# Redesigning a minibinder against a Lysobacter LuxR-related regulator

Our target was a LuxR C-terminal-related transcriptional regulator from Lysobacter, possibly just one domain of it.

Target sequence: MKYVVADDHLSSVLMVTKLLQDRMDVREEAISSAKDSEALFEVLDGVADGPVVVILDLVMPGKLKRLPLLRAVLDHAADIRVVAYSGSDSALLAEAVLDAGAFSYVSKGSSRSVLLEAIKSATQRNKYMDPQVDVQKNQGHPWRDLTPREASVIIMLCKGESVSSVAEALGITNKTVSSHKVRALQKLDLPESAGLTSYLINSGLTYLLDD

Starting binder: GISDDDLEVGPVHRPDKDTVQGSVSLENVPRDDDSPAVKVEITVTNPDTGETVSKVVRIGPTSRIAFAKLHLPSDNPDVEFRASARIVAIDANQ

Here is the predicted structure of the unmutated complex.
């Protein structure tokens, strides 16, 4: 088993490396690190065909952040298992990270034993959610009732795109974009005049606005 | 359609002596714009006492996994809880 610690903070890299060595008896030559997304993909090229556990800071420097970064890492090779290691407390982000294919989500505010359990779970091909992340709040959250098209429409409108620009990007008509918007607003219990960006901020959904 | 055979139940984790965390996921089921929401009852049993607790969780149209925290205390630090799951509802865009 190979391990990659992807984090731009040296203290995080040292802590995770020490945790792997001291608590899991991982040899130094099985541990690599990367401080940005470009370095990460170079390291991943070097670990080739074996199973790899990546302890991934979702917001380290580079072109990609959070979910786009995670997707790119998972798509890089066949047996990459991601333990997301995030400073965010958003339970919706945490669930979205697992839905996107990460094995685990761990808050950087949680104890080292939580991170250790997440890493061990990934080595056994098991999913793990940091118990301090309150995913039960998500069960009733109306954002979870949106279809992918409805969510995409709302996100693109929040980024300032016109109905016509959204329609062109999604390969649908302006009328269909407006229909998706209306259905989304109804599910979110919002009027057509609603400040959608304010809704995303107040709901902990601003991670959806990453490129 | 979607049936109980499409469910995979994850291992039970113990964040503390009073709490268990279970998970359930959909396997081998496409998730796209037409995918329904799935309500799943996850059940956890303490094999030492037979005590059983359940919670209904929702796997949304874009999702494959849901987690549940349940109150199920045990004084045995080595207890191996059993978990199971069943579908209780399948709803389009609910």
């Amino acid at each position: 088993m190979k391990y990659v610690v992807a984090d731009d903070h040296l203290s995080s890299v040292l802590m995770v490396t020490k945790l792997l060595q001291d608590r899991m008896d991982v040899r130094e030559e099985a541990i690599s690190s990367a401080k940005d997304s470009e370095a990460l993909f170079e390291v991943l090229d070097g670990v080739a065909d074996g199973p790899v556990v990546v302890i991934l800071d979702l917001v380290m420097p580079g072109k990609l952040k959070r979910l786009p970064l995670l997707r790119a890492v998972l798509d890089h090779a066949a047996d990459i298992r991601v333990v997301a290691y995030s400073g965010s407390d958003s339970a919706l982000l945490a669930e979205a990270v697992l839905d996107a294919g990460a094995f685990s989500y761990v808050s950087k505010g949680s104890s080292r034993s939580v991170l250790l359990e997440a890493i061990k779970s990934a080595t056994q091909r098991n999913k793990y959610m940091d118990p301090q992340v309150d995913v039960q709040k998500n069960q009733g959250h109306p954002w979870r009732d949106l279809t992918p098209r409805e969510a995409s429409v709302i996100i693109m409108l929040c980024k300032g795109e016109s109905v016509s620009s959204v329609a062109e990007a999604l390969g649908i008509t302006n009328k269909t974009v407006s229909s998706h918007k209306v259905r989304a607003l109804q599910k979110l219990d919002l009027p057509e005049s609603a400040g959608l960006t304010s809704y995303l901020i107040n709901s902990g959904l601003t991670y959806l606005l990453d490129d | 359609g979607i049936s109980d055979d499409d469910l995979e139940v994850g291992p039970v984790h113990r964040p503390d002596k009073d709490t268990v965390q279970g998970s359930v996921s959909l396997e081998n089921v496409p998730r796209d714009d037409d995918s329904p929401a799935v309500k799943v009852e996850i059940t956890v049993t303490n094999p030492d006492t037979g005590e059983t607790v359940s919670k209904v969780v929702r796997i949304g149209p874009t999702s494959r996994i849901a987690f549940a925290k349940l109150h199920l205390p045990s004084d045995n630090p080595d207890v191996e809880f059993r978990a199971s799951a069943r579908i209780v509802a399948i709803d389009a865009n609910q």

Every structure here was computed, and every change in binding is a prediction rather than a measurement.

## 1. S35A

We begin in a binder loop, where Ser35 had no consistent contact with the target. S35A seemed highly favorable to predicted binding, and this variant became the parent.

Ala35 made no lasting contact either. The binder shifted, however, and its Arg58 backbone and Thr62 gained hydrogen bonds to the target's Gln136 and Asp99, respectively. The benefit was probably indirect.

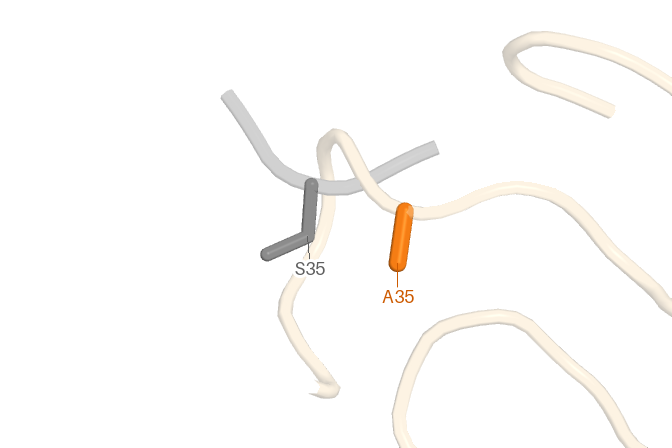
S35A, with no target residue near enough to draw; close-ups show the old side chain in gray, the new in orange and target residues in blue. The close-ups each come from a single predicted structure, whose polar contacts are dashed; the text goes by what most predictions agree on, which may be fewer bonds.

## 2. H13I

The binder's His13, on strand 2, hydrogen-bonded to the target's Glu117 and rested against Tyr128. The prediction for H13I placed it far below the parent.

The variant had no reliable placement on the target. Isoleucine lacks both the flat ring and the hydrogen-bonding nitrogens of histidine, and either loss could have mattered.

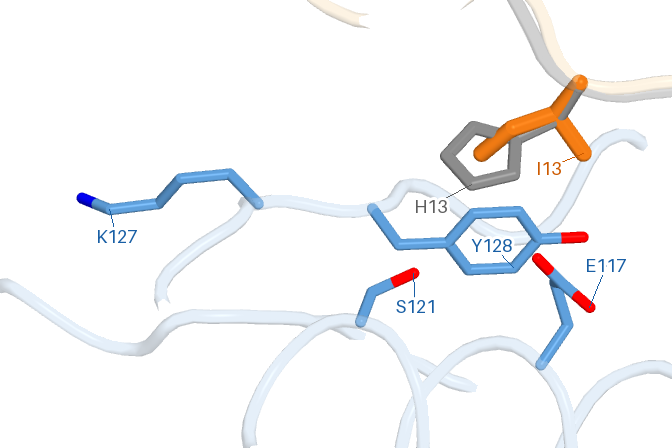
H13I, laid onto the parent's pose, beside target Glu117, Ser121, Lys127 and Tyr128.

## 3. P11A, P15H and Q21S

Here the binder's Pro11 touched the target's Asn126, Pro15 touched Pro131, and Gln21 hydrogen-bonded to the backbone of Met129. When P11A, P15H and Q21S were introduced, predicted binding was essentially unchanged, and the parent stayed.

Ala11 still met Asn126, His15 reached Tyr128 as well as Pro131, and Ser21 only grazed Met129. In a shifted pose, the binder's His13 traded Glu117 for the backbone of Lys127, and its Asp33 gained a salt bridge to Arg149. Gains and losses may have cancelled.

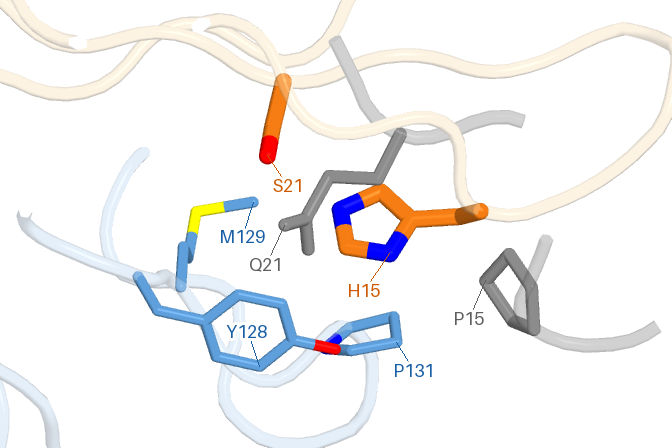
P15H and Q21S, with target Tyr128, Met129 and Pro131.

## 4. H13F, Q21R and H71T

This variant replaced the binder's His13, next to target Glu117 and Tyr128; Gln21, bonded to the Met129 backbone; and His71, which had no regular partner. The binder was now expected to bind far less readily.

No dependable pose emerged. Phenylalanine keeps a ring but cannot hydrogen-bond through it, which may have hurt, although we cannot separate the three mutations.

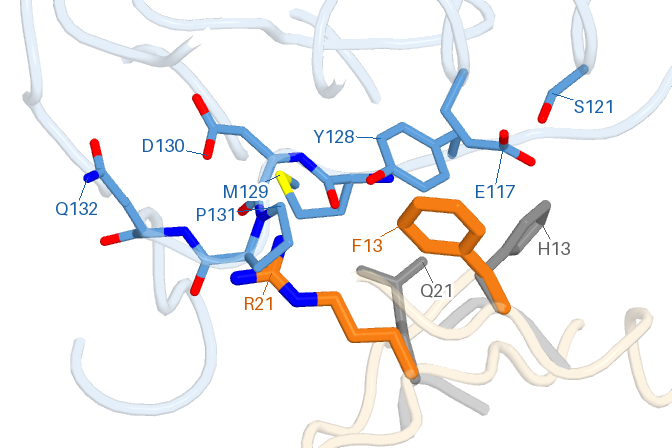
H13F and Q21R, laid onto the parent's pose, near target Glu117, Tyr128, Met129 and Pro131.

## 5. P15N, S23N and K55R

The binder's Pro15 lay against the target's Pro131, while Ser23 on strand 3 and Lys55 on strand 5 had no stable contacts. Predicted affinity after P15N, S23N and K55R improved, giving us a new parent.

Asn15 kept Pro131, Asn23 brushed Lys127, and Arg55 lay along Gln136 and hydrogen-bonded to it. The pose moved too, and the binder's His13 picked up the Lys127 backbone. Arginine's reach may have helped, as may asparagine's backbone NH, which proline cannot offer a sheet. The credit belongs to the set.

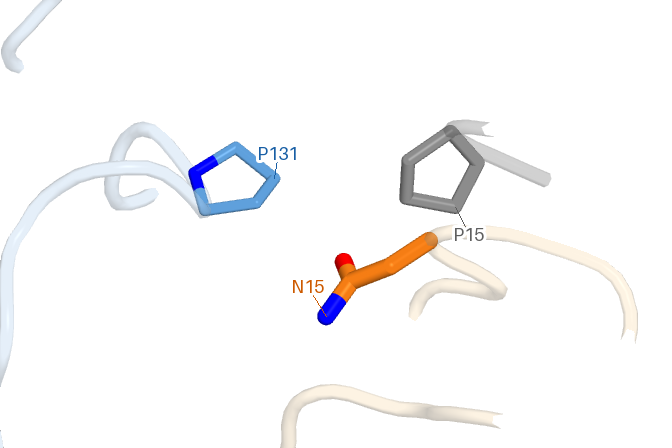
P15N, beside target Pro131.

## 6. N15D, N23E and D32L

Now take the binder's Asn15, against target Pro131, with Asn23 and Asp32, which just reached Lys127 and Pro148. With N15D, N23E and D32L in place, the modelled binder plausibly bound far worse.

Its position on the target became uncertain. Two new acids on neighboring strands may have been poorly accommodated, but no contacts were available to show it.

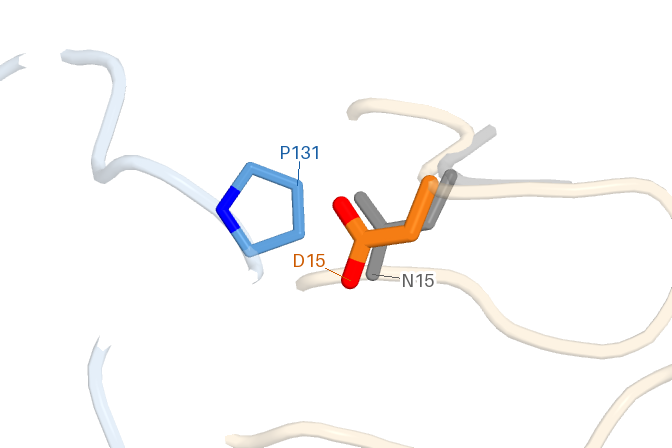
N15D, laid onto the parent's pose, beside target Pro131.

## 7. Q21M, S25E and G60A

The binder's Gln21 touched the target's Met129 and bonded to its backbone, Ser25 had no persistent contact, and the loop residue Gly60 skimmed Arg144. Together, Q21M, S25E and G60A seemed favorable to predicted binding, and all three were carried forward.

Met21 gave up the hydrogen bond but spanned Met129 and Val135, a greasy patch that should suit methionine. Glu25 settled against Lys127, and Ala60 against Arg144. Each added packing, so any of them could have contributed.

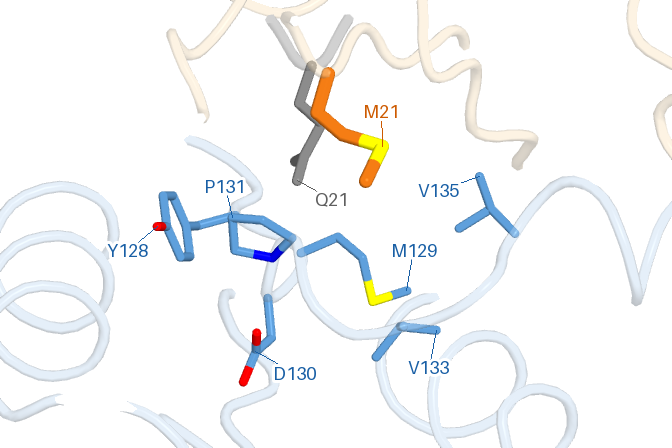
Q21M, among target Tyr128, Met129, Pro131 and Val135.

## 8. H13E

By now, the binder's His13 hydrogen-bonded to the backbone of target Lys127 and leaned on Tyr128. The calculation put H13E far below the parent.

No trustworthy pose was found. Glutamate loses the ring and the hydrogen-bond donor, and might also repel the target's Glu117. Isoleucine had fared similarly without any charge, so losing histidine itself was the likelier common cause.

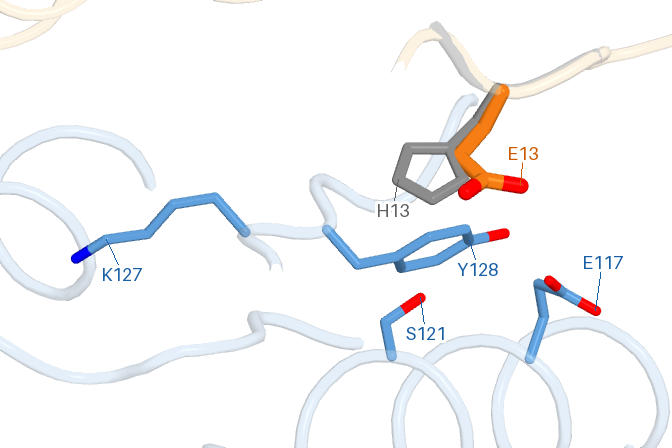
H13E, laid onto the parent's pose, beside target Glu117, Ser121, Lys127 and Tyr128.

## 9. P11G, A60G and A66E

The binder's Pro11 and Ala60 sat against target Asn126 and Arg144, and Ala66 on strand 6 lightly touched Gln139. When P11G, A60G and A66E went in, predicted binding weakened.

Both glycines lost packing. Glu66 gained a hydrogen bond to Gln139 and a salt bridge to Arg144, but came close to the target's negative Glu95. Perhaps that repulsion and two looser loops outweighed the new bonds.

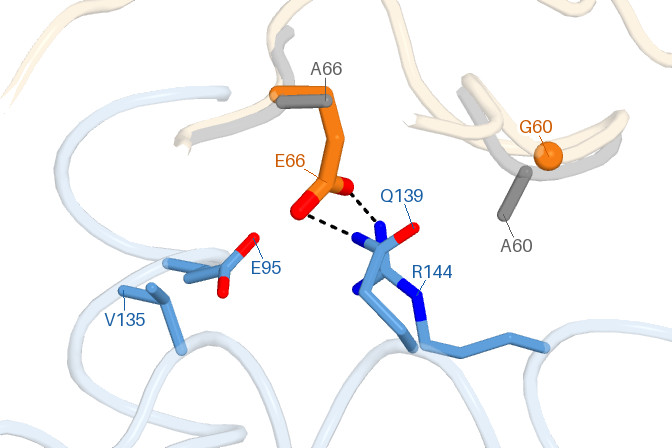
A66E and A60G, with target Glu95, Val135, Gln139 and Arg144.

## 10. H13Q, R58F and N93S

Here the binder's His13 held target Lys127 and Tyr128, and Asn93 touched Thr147. Its Arg58, on strand 5, bonded to Gln139 and Arg144 and formed a salt bridge with Asp145. With H13Q, R58F and N93S, the binder was predicted to bind less readily.

Gln13 kept Tyr128 and bonded to the Met129 backbone instead, while Ser93 lost contact. Phe58 kept its backbone hydrogen bonds but lost the side-chain bond and salt bridge. That missing charge was one possible cause among several.

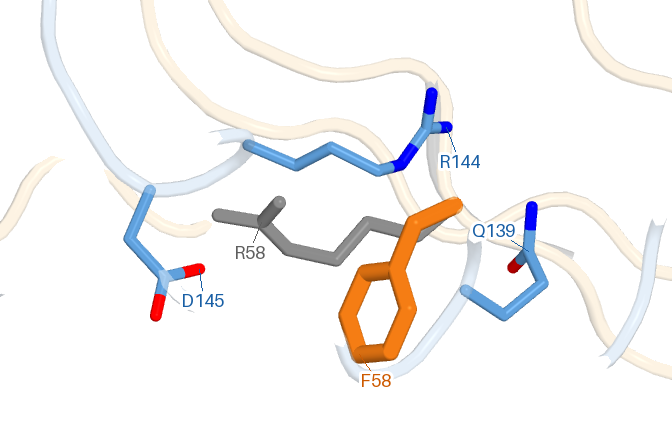
R58F, with target Gln139, Arg144 and Asp145.

## 11. V57H

One position earlier, the binder's Val57 nestled against the target's Gln139. Computed affinity after V57H was reduced.

His57 still touched Gln139, but elsewhere the binder's His13, Ile65 and Phe67 lost Lys127, Asp99 and Glu95, respectively, although Phe67 gained Tyr128. Compact valine favors strands, and the larger ring may have nudged the sheet out of place.

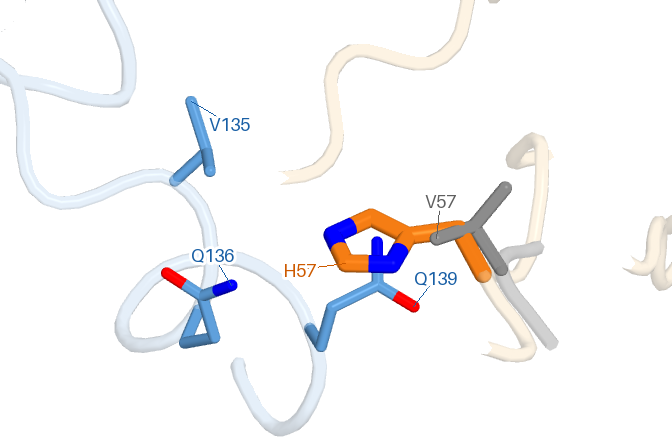
V57H, with target Val135, Gln136 and Gln139.

## 12. N15D, M21N and N23S

The binder's Asn15 met target Pro131, Met21 covered Met129 and Val135, and Asn23 brushed Lys127. With N15D, M21N and N23S in place, the binder plausibly bound worse in the model.

Asp15 stayed on Pro131, but Asn21 hardly reached Met129 and Ser23 lost contact. Uncovering the hydrophobic patch could have been costly, as could the new charge.

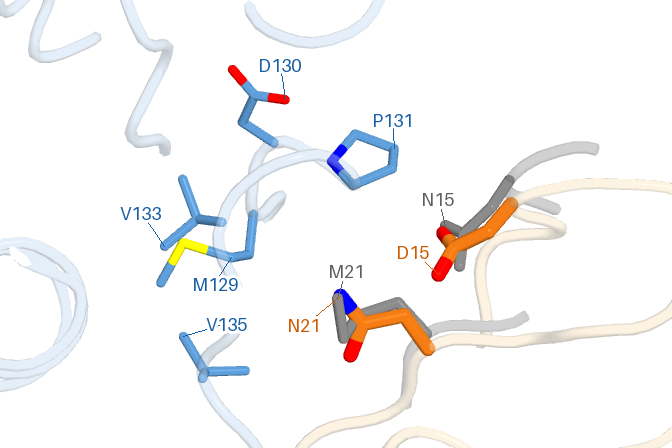
M21N and N15D, with target Met129, Asp130, Pro131, Val133 and Val135.

## 13. K69F

On strand 6, the binder's Lys69 made only glancing contact with target Pro131, Val135 and Gln136. K69F seemed unfavorable to predicted binding.

Phe69 packed against Pro131 and Val135, and its backbone bonded to Gln136. But notice that the binder's Met21 lost Val135, while its Ala35 and Asn93 also lost contacts. The ring may have competed for a surface that was already covered.

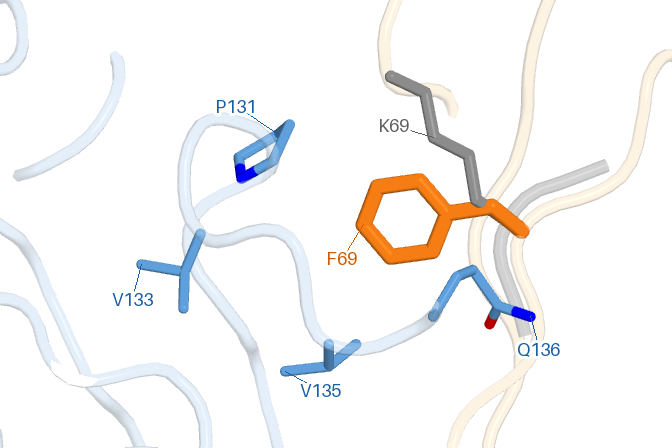
K69F, with target Pro131, Val133, Val135 and Gln136.

## 14. R55K, S63G and F67W

The binder's Arg55 lay along target Gln136, Ser63 grazed Asp99, and Phe67 on strand 6 sat among Glu95, Leu98, Met129 and Val135. The prediction for R55K, S63G and F67W fell far below the parent.

Lys55 scarcely reached Gln136, and Gly63 still grazed Asp99. Trp67 kept every old neighbor and added Lys127 and Tyr128, so more contact did not mean a better design. Tryptophan may have crowded the site, though it was not tested alone.

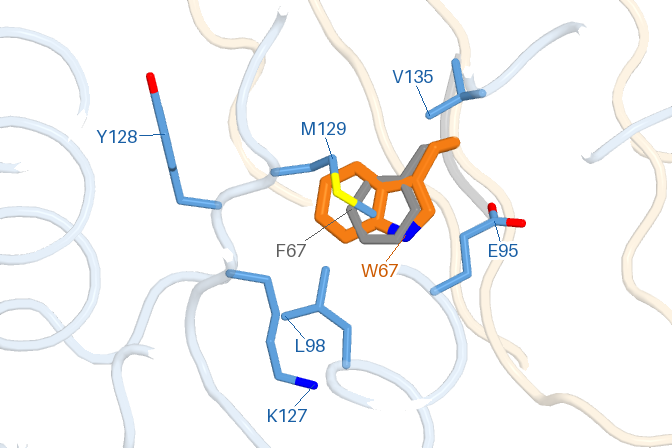
F67W, among target Glu95, Leu98, Lys127, Tyr128, Met129 and Val135.

## 15. D32N, R55S and T62V

Two binder loops approached the target's Pro148, Asp32 lightly and Thr62 more closely, while Arg55 touched Gln136. When D32N, R55S and T62V were introduced, predicted binding stayed about the same, and the parent was kept.

Asn32 and Val62 preserved their contacts. Ser55 lost Gln136, but the binder's Arg31 gained a salt bridge to Asp99, perhaps compensating. Arg55 therefore looked replaceable, at least in this combination.

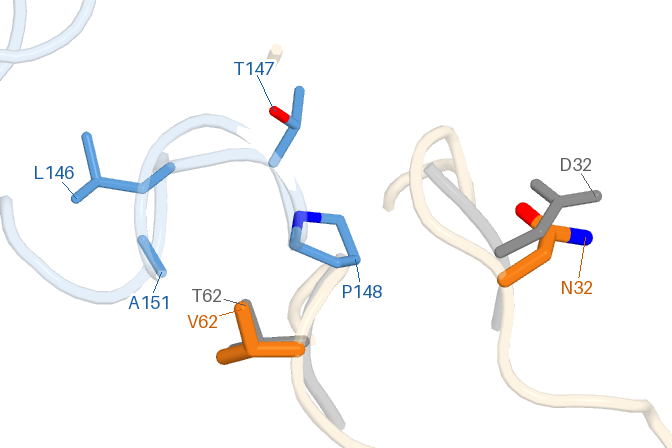
T62V and D32N, with target Leu146, Thr147, Pro148 and Ala151.

## 16. N15D

This time the binder's Asn15, against target Pro131, was changed alone. With N15D, the binder was expected to bind far less readily.

Asp15 still touched Pro131, but the binder's His13 lost its bond to Lys127, and its Ala35 and Asn93 lost Pro148 and Thr147. Since the shape hardly changed, charge was the likely cause, perhaps through the target's nearby Asp130. All three variants containing Asp15 fell below their parents, though the contacts did not explain why variant 12 fell less.

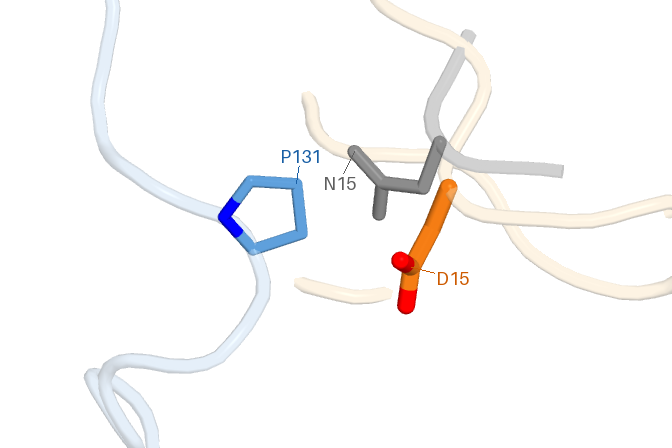
N15D, beside target Pro131.

## What the predictions favored

The best design was variant 7, carrying P15N, Q21M, S23N, S25E, S35A, K55R and G60A. It had a confidently modelled interface and was predicted to bind far better than the starting design.

Final binder: GISDDDLEVGPVHRNDKDTVMGNVELENVPRDDDAPAVKVEITVTNPDTGETVSRVVRIAPTSRIAFAKLHLPSDNPDVEFRASARIVAIDANQ

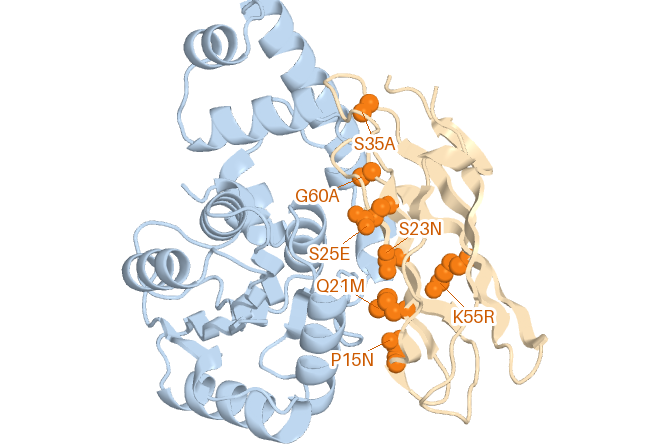
The final complex, with the target in pale blue, the binder in pale orange and the changed side chains as orange spheres.

Along the target's loop from Asn126 to Pro131, the predictions favored histidine at binder position 13 and an uncharged residue at 15. Over target Leu98, Met129 and Val135, they favored moderate hydrophobic bulk, supplied by the binder's Met21 and Phe67, with its Glu25 beside Lys127.

Toward target Gln139 through Pro148, they favored a compact Val57 on the binder, a positive Arg58 facing Asp145, and small alanines at 35 and 60. The clearest single-mutation evidence supported His13, Asn15, Ala35 and Val57; most other preferences came from combinations.

They argued against acids at binder positions 13 and 15, isoleucine at 13, histidine at 57 and phenylalanine at 69, and more tentatively against tryptophan at 67 and extra loop glycines. Above all, they favored side chains that fitted without displacing the binder's other contacts.